The target is a DUF5335 family protein from Cyclobacteriaceae.

Target sequence: MGSRGKIENEHWQNKLKAFSSTNKGRMATIVALGMTIIENKAFNSVIYDPILKGNDLVLAVDGFVHMVNEPVEMYITQEFNDMVSILEILDQNGMTTFLKLL

Starting nanobody, numbered sequentially along the chain: QVQLQESGGGLVQAGGSLRLSCAASEHTYGIYGSGWFRQAPGKEREFVAAIDGVLDKPYYADSVKGRFTISRDNAKRTQYLQMSSLKPEDTAVYYCAASRRWWYGDYRTGYDYWGQGTQVTVSS

Computed backbone of the complex, before any changes:
Amino acid sequence: MGSRGKIENEHWQNKLKAFSSTNKGRMATIVALGMTIIENKAFNSVIYDPILKGNDLVLAVDGFVHMVNEPVEMYITQEFNDMVSILEILDQNGMTTFLKLL
Amino acid sequence: QVQLQESGGGLVQAGGSLRLSCAASEHTYGIYGSGWFRQAPGKEREFVAAIDGVLDKPYYADSVKGRFTISRDNAKRTQYLQMSSLKPEDTAVYYCAASRRWWYGDYRTGYDYWGQGTQVTVSS
Repeated sequence: MGSRGKIENEHWQNKLKAFSSTNKGRMATIVALGMTIIENKAFNSVIYDPILKGNDLVLAVDGFVHMVNEPVEMYITQEFNDMVSILEILDQNGMTTFLKLL
Repeated sequence: QVQLQESGGGLVQAGGSLRLSCAASEHTYGIYGSGWFRQAPGKEREFVAAIDGVLDKPYYADSVKGRFTISRDNAKRTQYLQMSSLKPEDTAVYYCAASRRWWYGDYRTGYDYWGQGTQVTVSS
């Protein structure tokens, strides 16, 4: 079993920096619009820098970058027995992007 | 805009099996959890089974564990409830449900779309 935690907006930048450092190189799958858009690529980083880069969240994996425009809620889930980490990002249009790390 | 359509209900003898199907009528963008509920006359609707669309994990009510299996076929936009070793106590209208939000562990609530129900009757 694991836990799902909401990340408060004021903590997004620092939490995502730590998440990126901790998880670099894990095999990533990105689900957006209910579809797998990237599968089995090495995770590089997730960056949120609203002062320098606007209100966009940037997901980077080997050979691919995906942007989430206007994020409004964010959650990290850890499933310890299966060693799965999931970053869940809700945008202003009500669409959810998942980054799944194995 | 998503419509869910159950099928496969009917009359079956105790100890028998049925497979319920639930098909989505259109594209299911953003469906991240699916479930089955049932309601017998004079009783509250109760949870039967669910499958987490992000973790791909099934969950079952204690009363059906080992007898029922939930599964899905994303290519067909269909989920299934395989019911085996049926008992008269399983008699109910069965409803499929789907969630646009990931309910992560909260599989009993938060469903946005519901089917019309299909009657399952188990005779002794």

All structures and binding outcomes here are computed predictions, and none comes from an assay.

The first design made the mutations Y29W/Y104I in the starting nanobody, which served as the reference, and predicted binding was weaker. In the reference, Y29 in CDR1 rested against target L33 and M35. Y104 in CDR3 lay against target S3, R4, T77 and E79, hydrogen bonding to the S3 backbone and to E79. Isoleucine has neither a ring nor a hydroxyl, but the variant could not be placed reliably on the target, and the loss could not be assigned to either mutation.

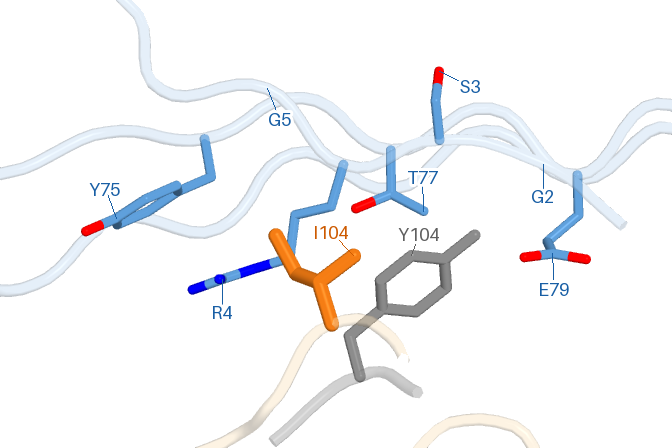
Y104I, laid onto the reference pose near target S3, R4, T77 and E79, with the old side chain gray, the new one orange and target residues blue. These views use one predicted model apiece and draw its polar contacts as dashes; the text counts only contacts that most of the models share.

Y32N/Y104F lowered predicted affinity. The nanobody's Y32, in CDR1, had packed against target G34 and F98 and formed hydrogen bonds with the backbone of G34 and T96. Asparagine gave up that aromatic surface, while phenylalanine at 104 gave up the hydroxyl. Either could have mattered, and the binding mode was too uncertain to show which.

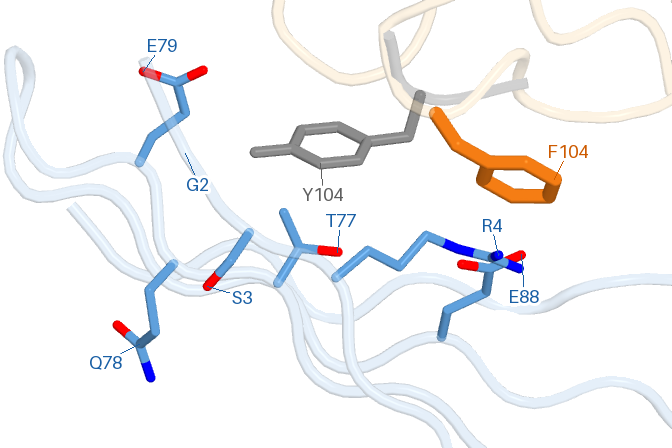
Y104F beside target S3, R4, T77 and E79.

Y32K/R101K was predicted to weaken binding. R101 in CDR3 had no persistent contact in the reference and kept its charge as lysine. The mutation at 32 was more drastic, putting a flexible, charged chain where a ring had met target F98. That made it the likelier cause, although no dependable model of the complex emerged.

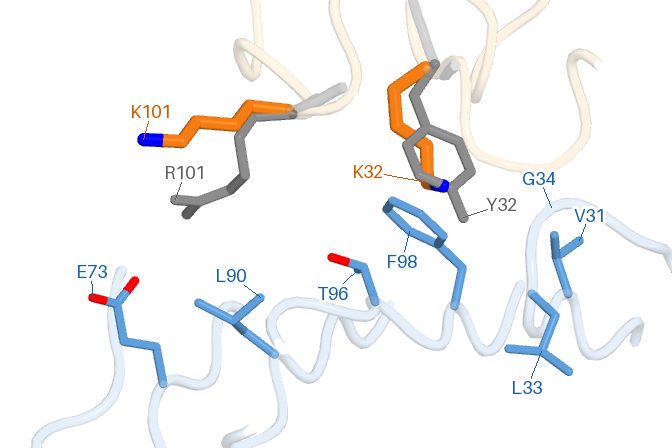
Y32K/R101K, laid onto the reference pose, with target V31, G34, E73, T96 and F98.

With Y29K/W102N, the modelled interaction got weaker. W102 in CDR3 had covered target T77, I86, E88 and F98, a partly hydrophobic strand surface that suits a broad, flat ring. A small amide could hardly cover the same area, but the tyrosine at 29 was removed too, and the new contacts remained unresolved.

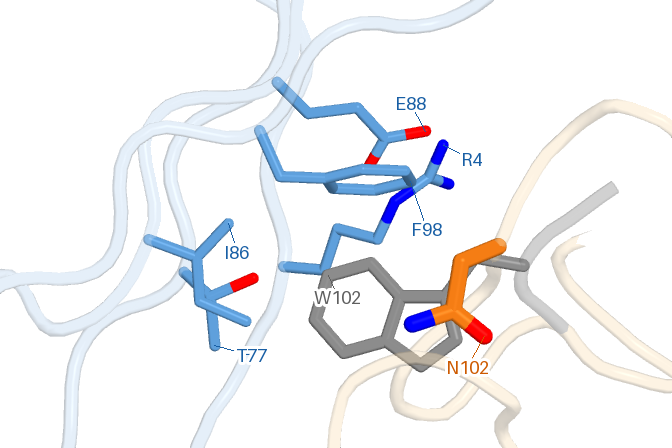
W102N among target T77, I86, E88 and F98.

L55M/W102I was predicted to be damaging. L55 in CDR2 had leaned on target E79 and I86, so both mutated residues bordered I86. The replacements were still hydrophobic, which suggested that shape mattered here as well as nonpolar character, though there was no trustworthy pose to confirm it.

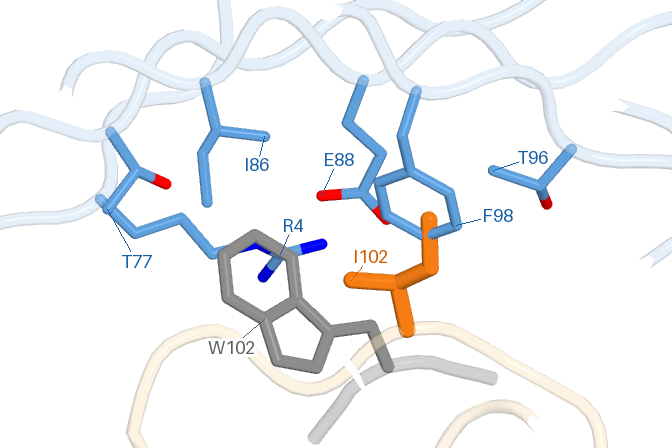
W102I, laid onto the reference pose beside target T77, I86, E88 and F98.

The single mutation Y104W gave lower predicted affinity. Tyrosine had both fitted against target S3, R4 and T77 and hydrogen bonded to E79. Tryptophan is also aromatic and can donate a hydrogen bond, but it is wider and holds its donor in a different place. Its arrangement on the target was uncertain, yet aromatic character alone was evidently not enough.

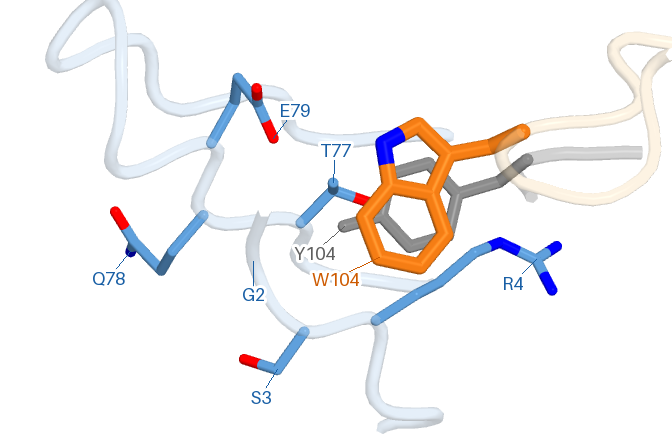
Y104W near target S3, R4, T77 and E79.

Y29R/G105R made predicted binding much stronger. Where Y29 had touched target L33 and M35, R29 lay against M95 and hydrogen bonded to the backbone of N93 and G94. In CDR3, G105 had made no lasting contact, whereas R105 reached target G2 and formed a salt bridge with E79. The nanobody's unchanged K57 also gained salt bridges, with target E79 and D82. Positive charge plausibly suited this acidic patch, although neither arginine was tested alone. This design became the reference.

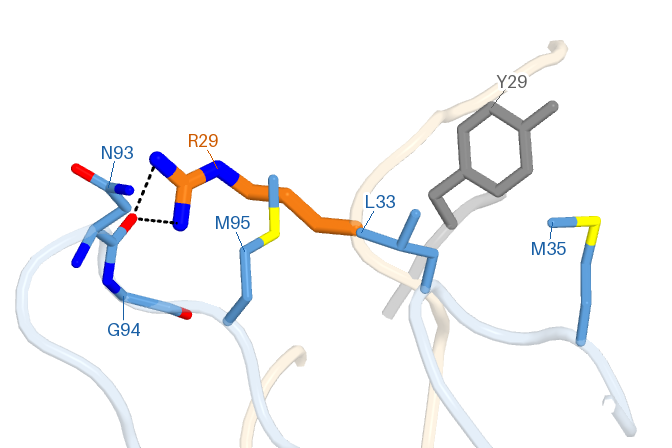
Y29R with target L33, M35, N93, G94 and M95.

G30E raised predicted affinity. The CDR1 glycine had only grazed target L33 and G34. Glutamate packed against L33 and M95 and hydrogen bonded to the T96 backbone, while the nanobody's Y104 picked up a hydrogen bond to the backbone of target G2. The benefit probably came from filling unused space with a side chain that offered both a nonpolar stem and a hydrogen-bonding tip. E30 was carried into the reference.

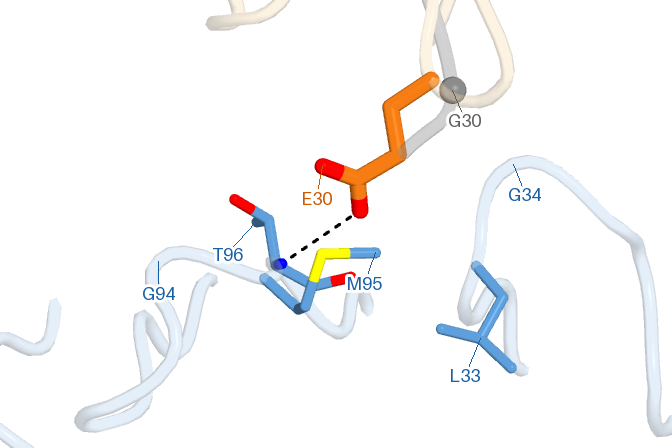
G30E beside target L33, M95 and T96.

Y32W/G53F was predicted to be advantageous. In the reference, Y32 touched target V31, G34 and F98 and hydrogen bonded to the backbone of G34 and T96. W32 gave up those bonds but kept the packing and extended it to T96, suggesting that a broad ring mattered more here than a hydroxyl. Position 53 in CDR2 made no stable target contact as either residue, though an indirect effect on the loop could not be excluded.

Neighbouring nanobody residues adjusted as well. R29 met target L33, while E30 left L33 and gained packing and a further hydrogen bond with T96. V54 lost touch with target I86, and L55 with E79. Both mutations joined the reference, with their separate contributions unknown.

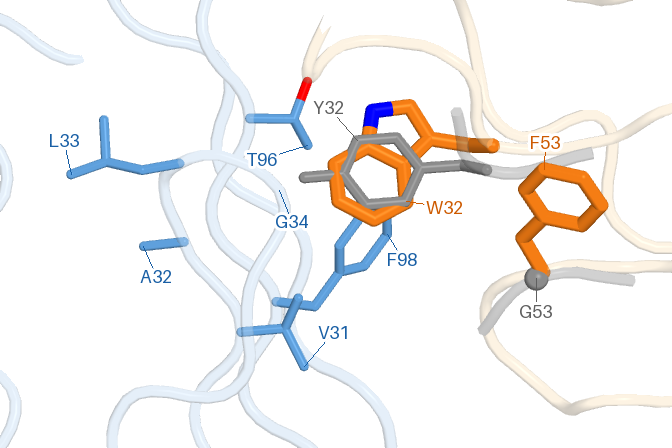
Y32W/G53F, shown with target V31, G34, T96 and F98.

L55S was predicted to weaken binding greatly. Leucine's remaining contact in the reference was with target I86, and serine is too short and polar to reproduce that hydrophobic packing. The variant had no well-defined binding mode, but as a single mutation it showed that a modest-looking contact position could matter a great deal.

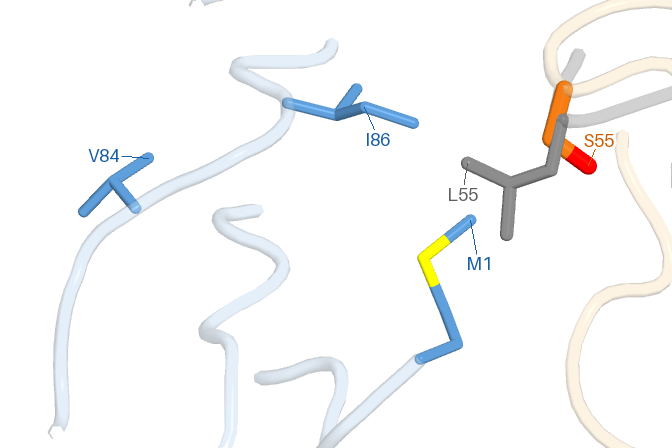
L55S near target V84 and I86.

With Y104F alone, predicted affinity was far lower. The phenyl ring still sat against target G2, S3, R4 and T77, just as tyrosine had. The hydrogen bond to target E79 disappeared, however, and the nanobody's W102 lost its contact with target R4. Since only a hydroxyl had been removed, its bond to the carboxylate was the most likely source of the difference.

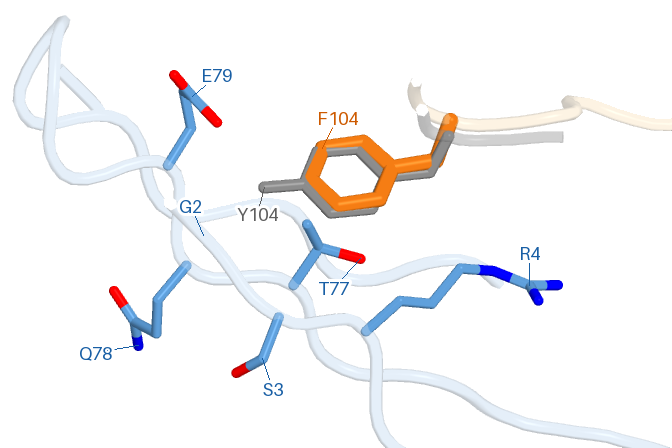
Y104F with target G2, S3, R4, T77 and E79.

E30G, a return to the starting residue, made the modelled interaction much weaker. Glutamate had packed against target M95 and T96 and hydrogen bonded to both the backbone and side chain of T96. Glycine maintained none of this. The reversal supported the earlier result from G30E, now with W32 and F53 in place.

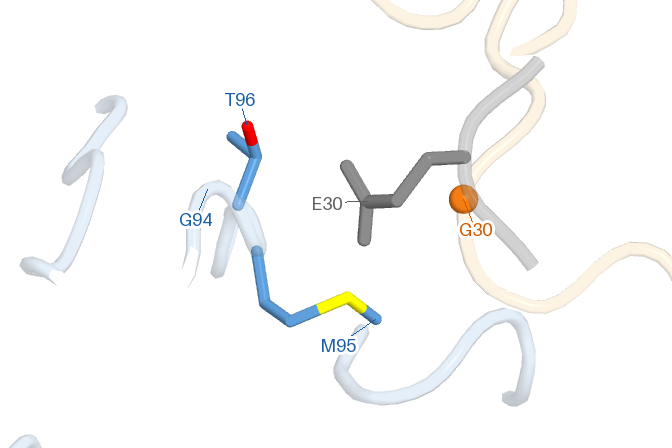
E30G next to target G94, M95 and T96.

For L55Y/R105K, predicted binding was much weaker. Tyrosine put a larger, flatter group where leucine had met target I86. Lysine kept the charge of R105, which had touched target M1 and paired with E79, but had less reach and fewer hydrogen-bond donors. The complex could not be modelled with confidence, so either mutation might have been responsible.

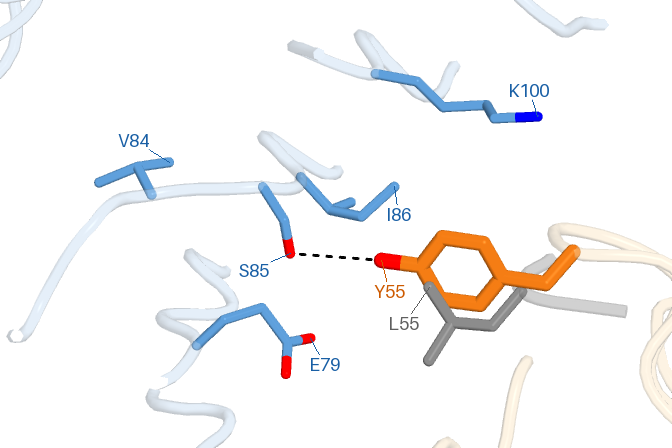
L55Y near target E79, V84, I86 and K100.

Y104V sharply lowered predicted affinity. Valine still touched target R4 and T77, but it no longer reached G2 or S3 and could not hydrogen bond to E79. Other nanobody contacts faded too: E30 packing on target T96, W102 on R4 and R105 on M1. The tyrosine thus appeared to help seat its neighbours as well as making contacts of its own.

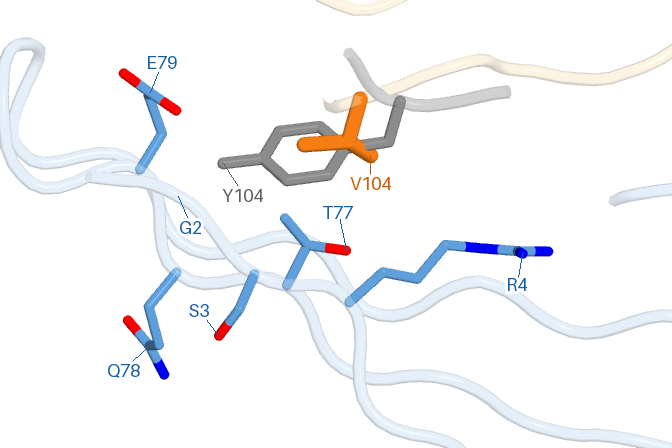
Y104V among target G2, S3, R4, T77 and E79.

Y104P/R105E was predicted to be highly damaging. Like valine, proline retained only the contacts with target R4 and T77, and the nanobody's W102 again parted from R4. E105 found a hydrogen bond to the target R4 backbone but gave up the M1 contact and the E79 salt bridge. Both positions had therefore let go of target E79, and an acidic residue was probably unwelcome near it. The charge reversal could not be judged separately, since replacing Y104 was already costly.

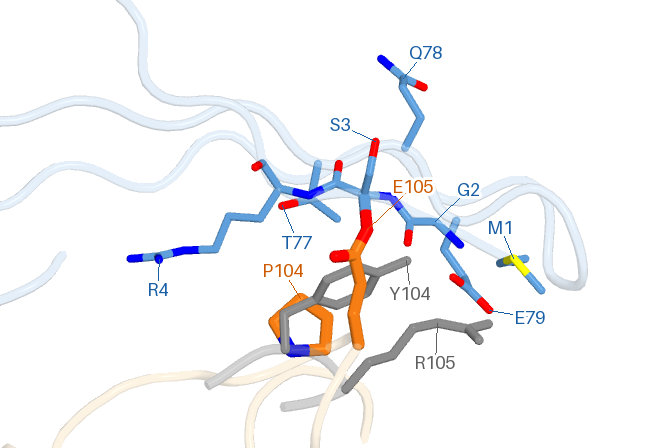
Y104P/R105E with target M1, S3, R4, T77 and E79.

L55I led to far weaker predicted binding. Isoleucine has the same atoms as leucine but branches closer to the backbone, and it only brushed target I86. CDR1 also settled differently. E30 gained packing and a backbone hydrogen bond with target L33 but lost its packing and side-chain bond with T96, while W32 reached target A32 and R29 left L33. Together with L55S, this suggested that position 55 needed leucine's particular shape as well as its hydrophobicity.

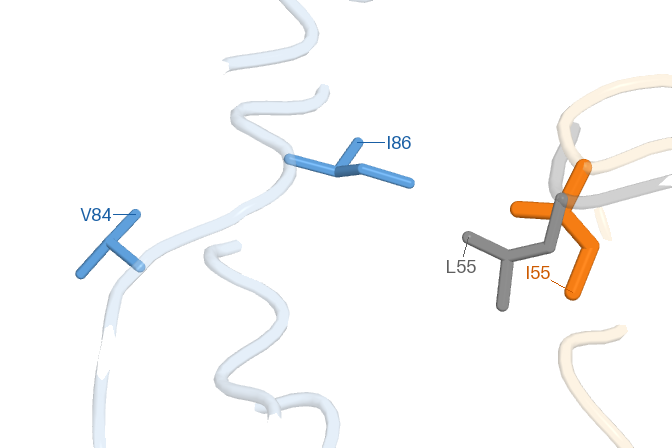
L55I beside target V84 and I86.

W32N/Y104F greatly reduced predicted affinity, and the nanobody shifted on the target. N32 kept contact with target F98 but not with V31, G34 or T96, while F104 lost the G2 contact and the E79 hydrogen bond. K57 lost its salt bridges to target E79 and D82, and R29 again left L33. New contacts, from E30 to target L33 and from R72 to the target G34 backbone, apparently did not compensate. Y104F had been very costly alone, so the share due to W32N was unclear.

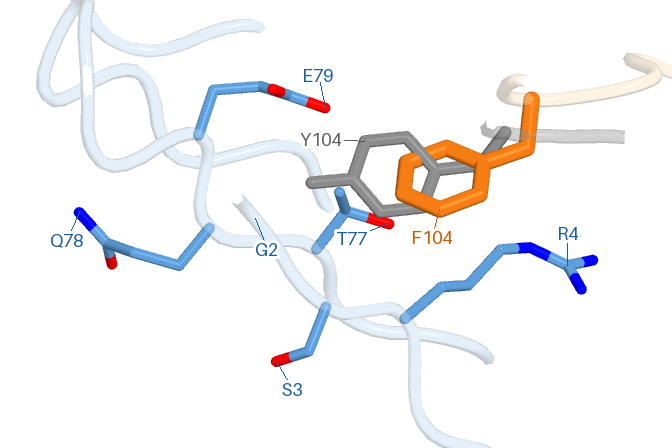
Y104F near target S3, R4, T77 and E79.

The best design overall carried Y29R/G30E/Y32W/G53F/G105R. Its predicted binding was far stronger than that of the starting nanobody, and its interface was modelled with moderate confidence.

Final sequence: QVQLQESGGGLVQAGGSLRLSCAASEHTREIWGSGWFRQAPGKEREFVAAIDFVLDKPYYADSVKGRFTISRDNAKRTQYLQMSSLKPEDTAVYYCAASRRWWYRDYRTGYDYWGQGTQVTVSS

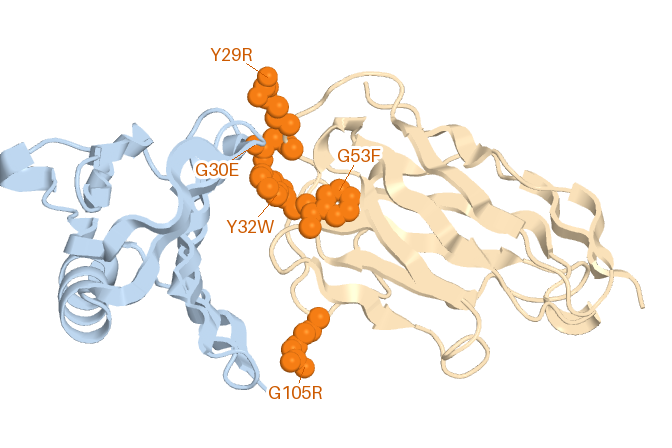
The whole final complex, with the target pale blue, the nanobody pale orange and the side chains that differ from the start as orange spheres.

Against this target, the predictions favored hydrophobic packing on the strands, bordered by well-placed polar groups. Single mutations gave the clearest support to three nanobody residues: tyrosine at 104, with its ring against target G2, S3, R4 and T77 and its hydroxyl on E79; leucine at 55, against target I86; and glutamate at 30, against target M95 and hydrogen bonded to T96.

With less direct evidence, they favored large aromatics at nanobody positions 32 and 102 around target F98, where V54 also packed while hydrogen bonding through its backbone to target K100. Basic side chains matched the acidic patches, with K57 paired to target E79 and D82, R105 to E79, and R101 to E73 and E88 despite the nearby like charge of target R4. The nanobody's R29 and F53 arrived in successful pairs, but their individual worth remained open.

The predictions argued against removing the hydroxyl or changing the ring at 104, shortening or reshaping leucine 55, and leaving position 30 without a side chain. More tentatively, they disfavored losing the aromatics at 32 and 102 or placing negative charge near target E79.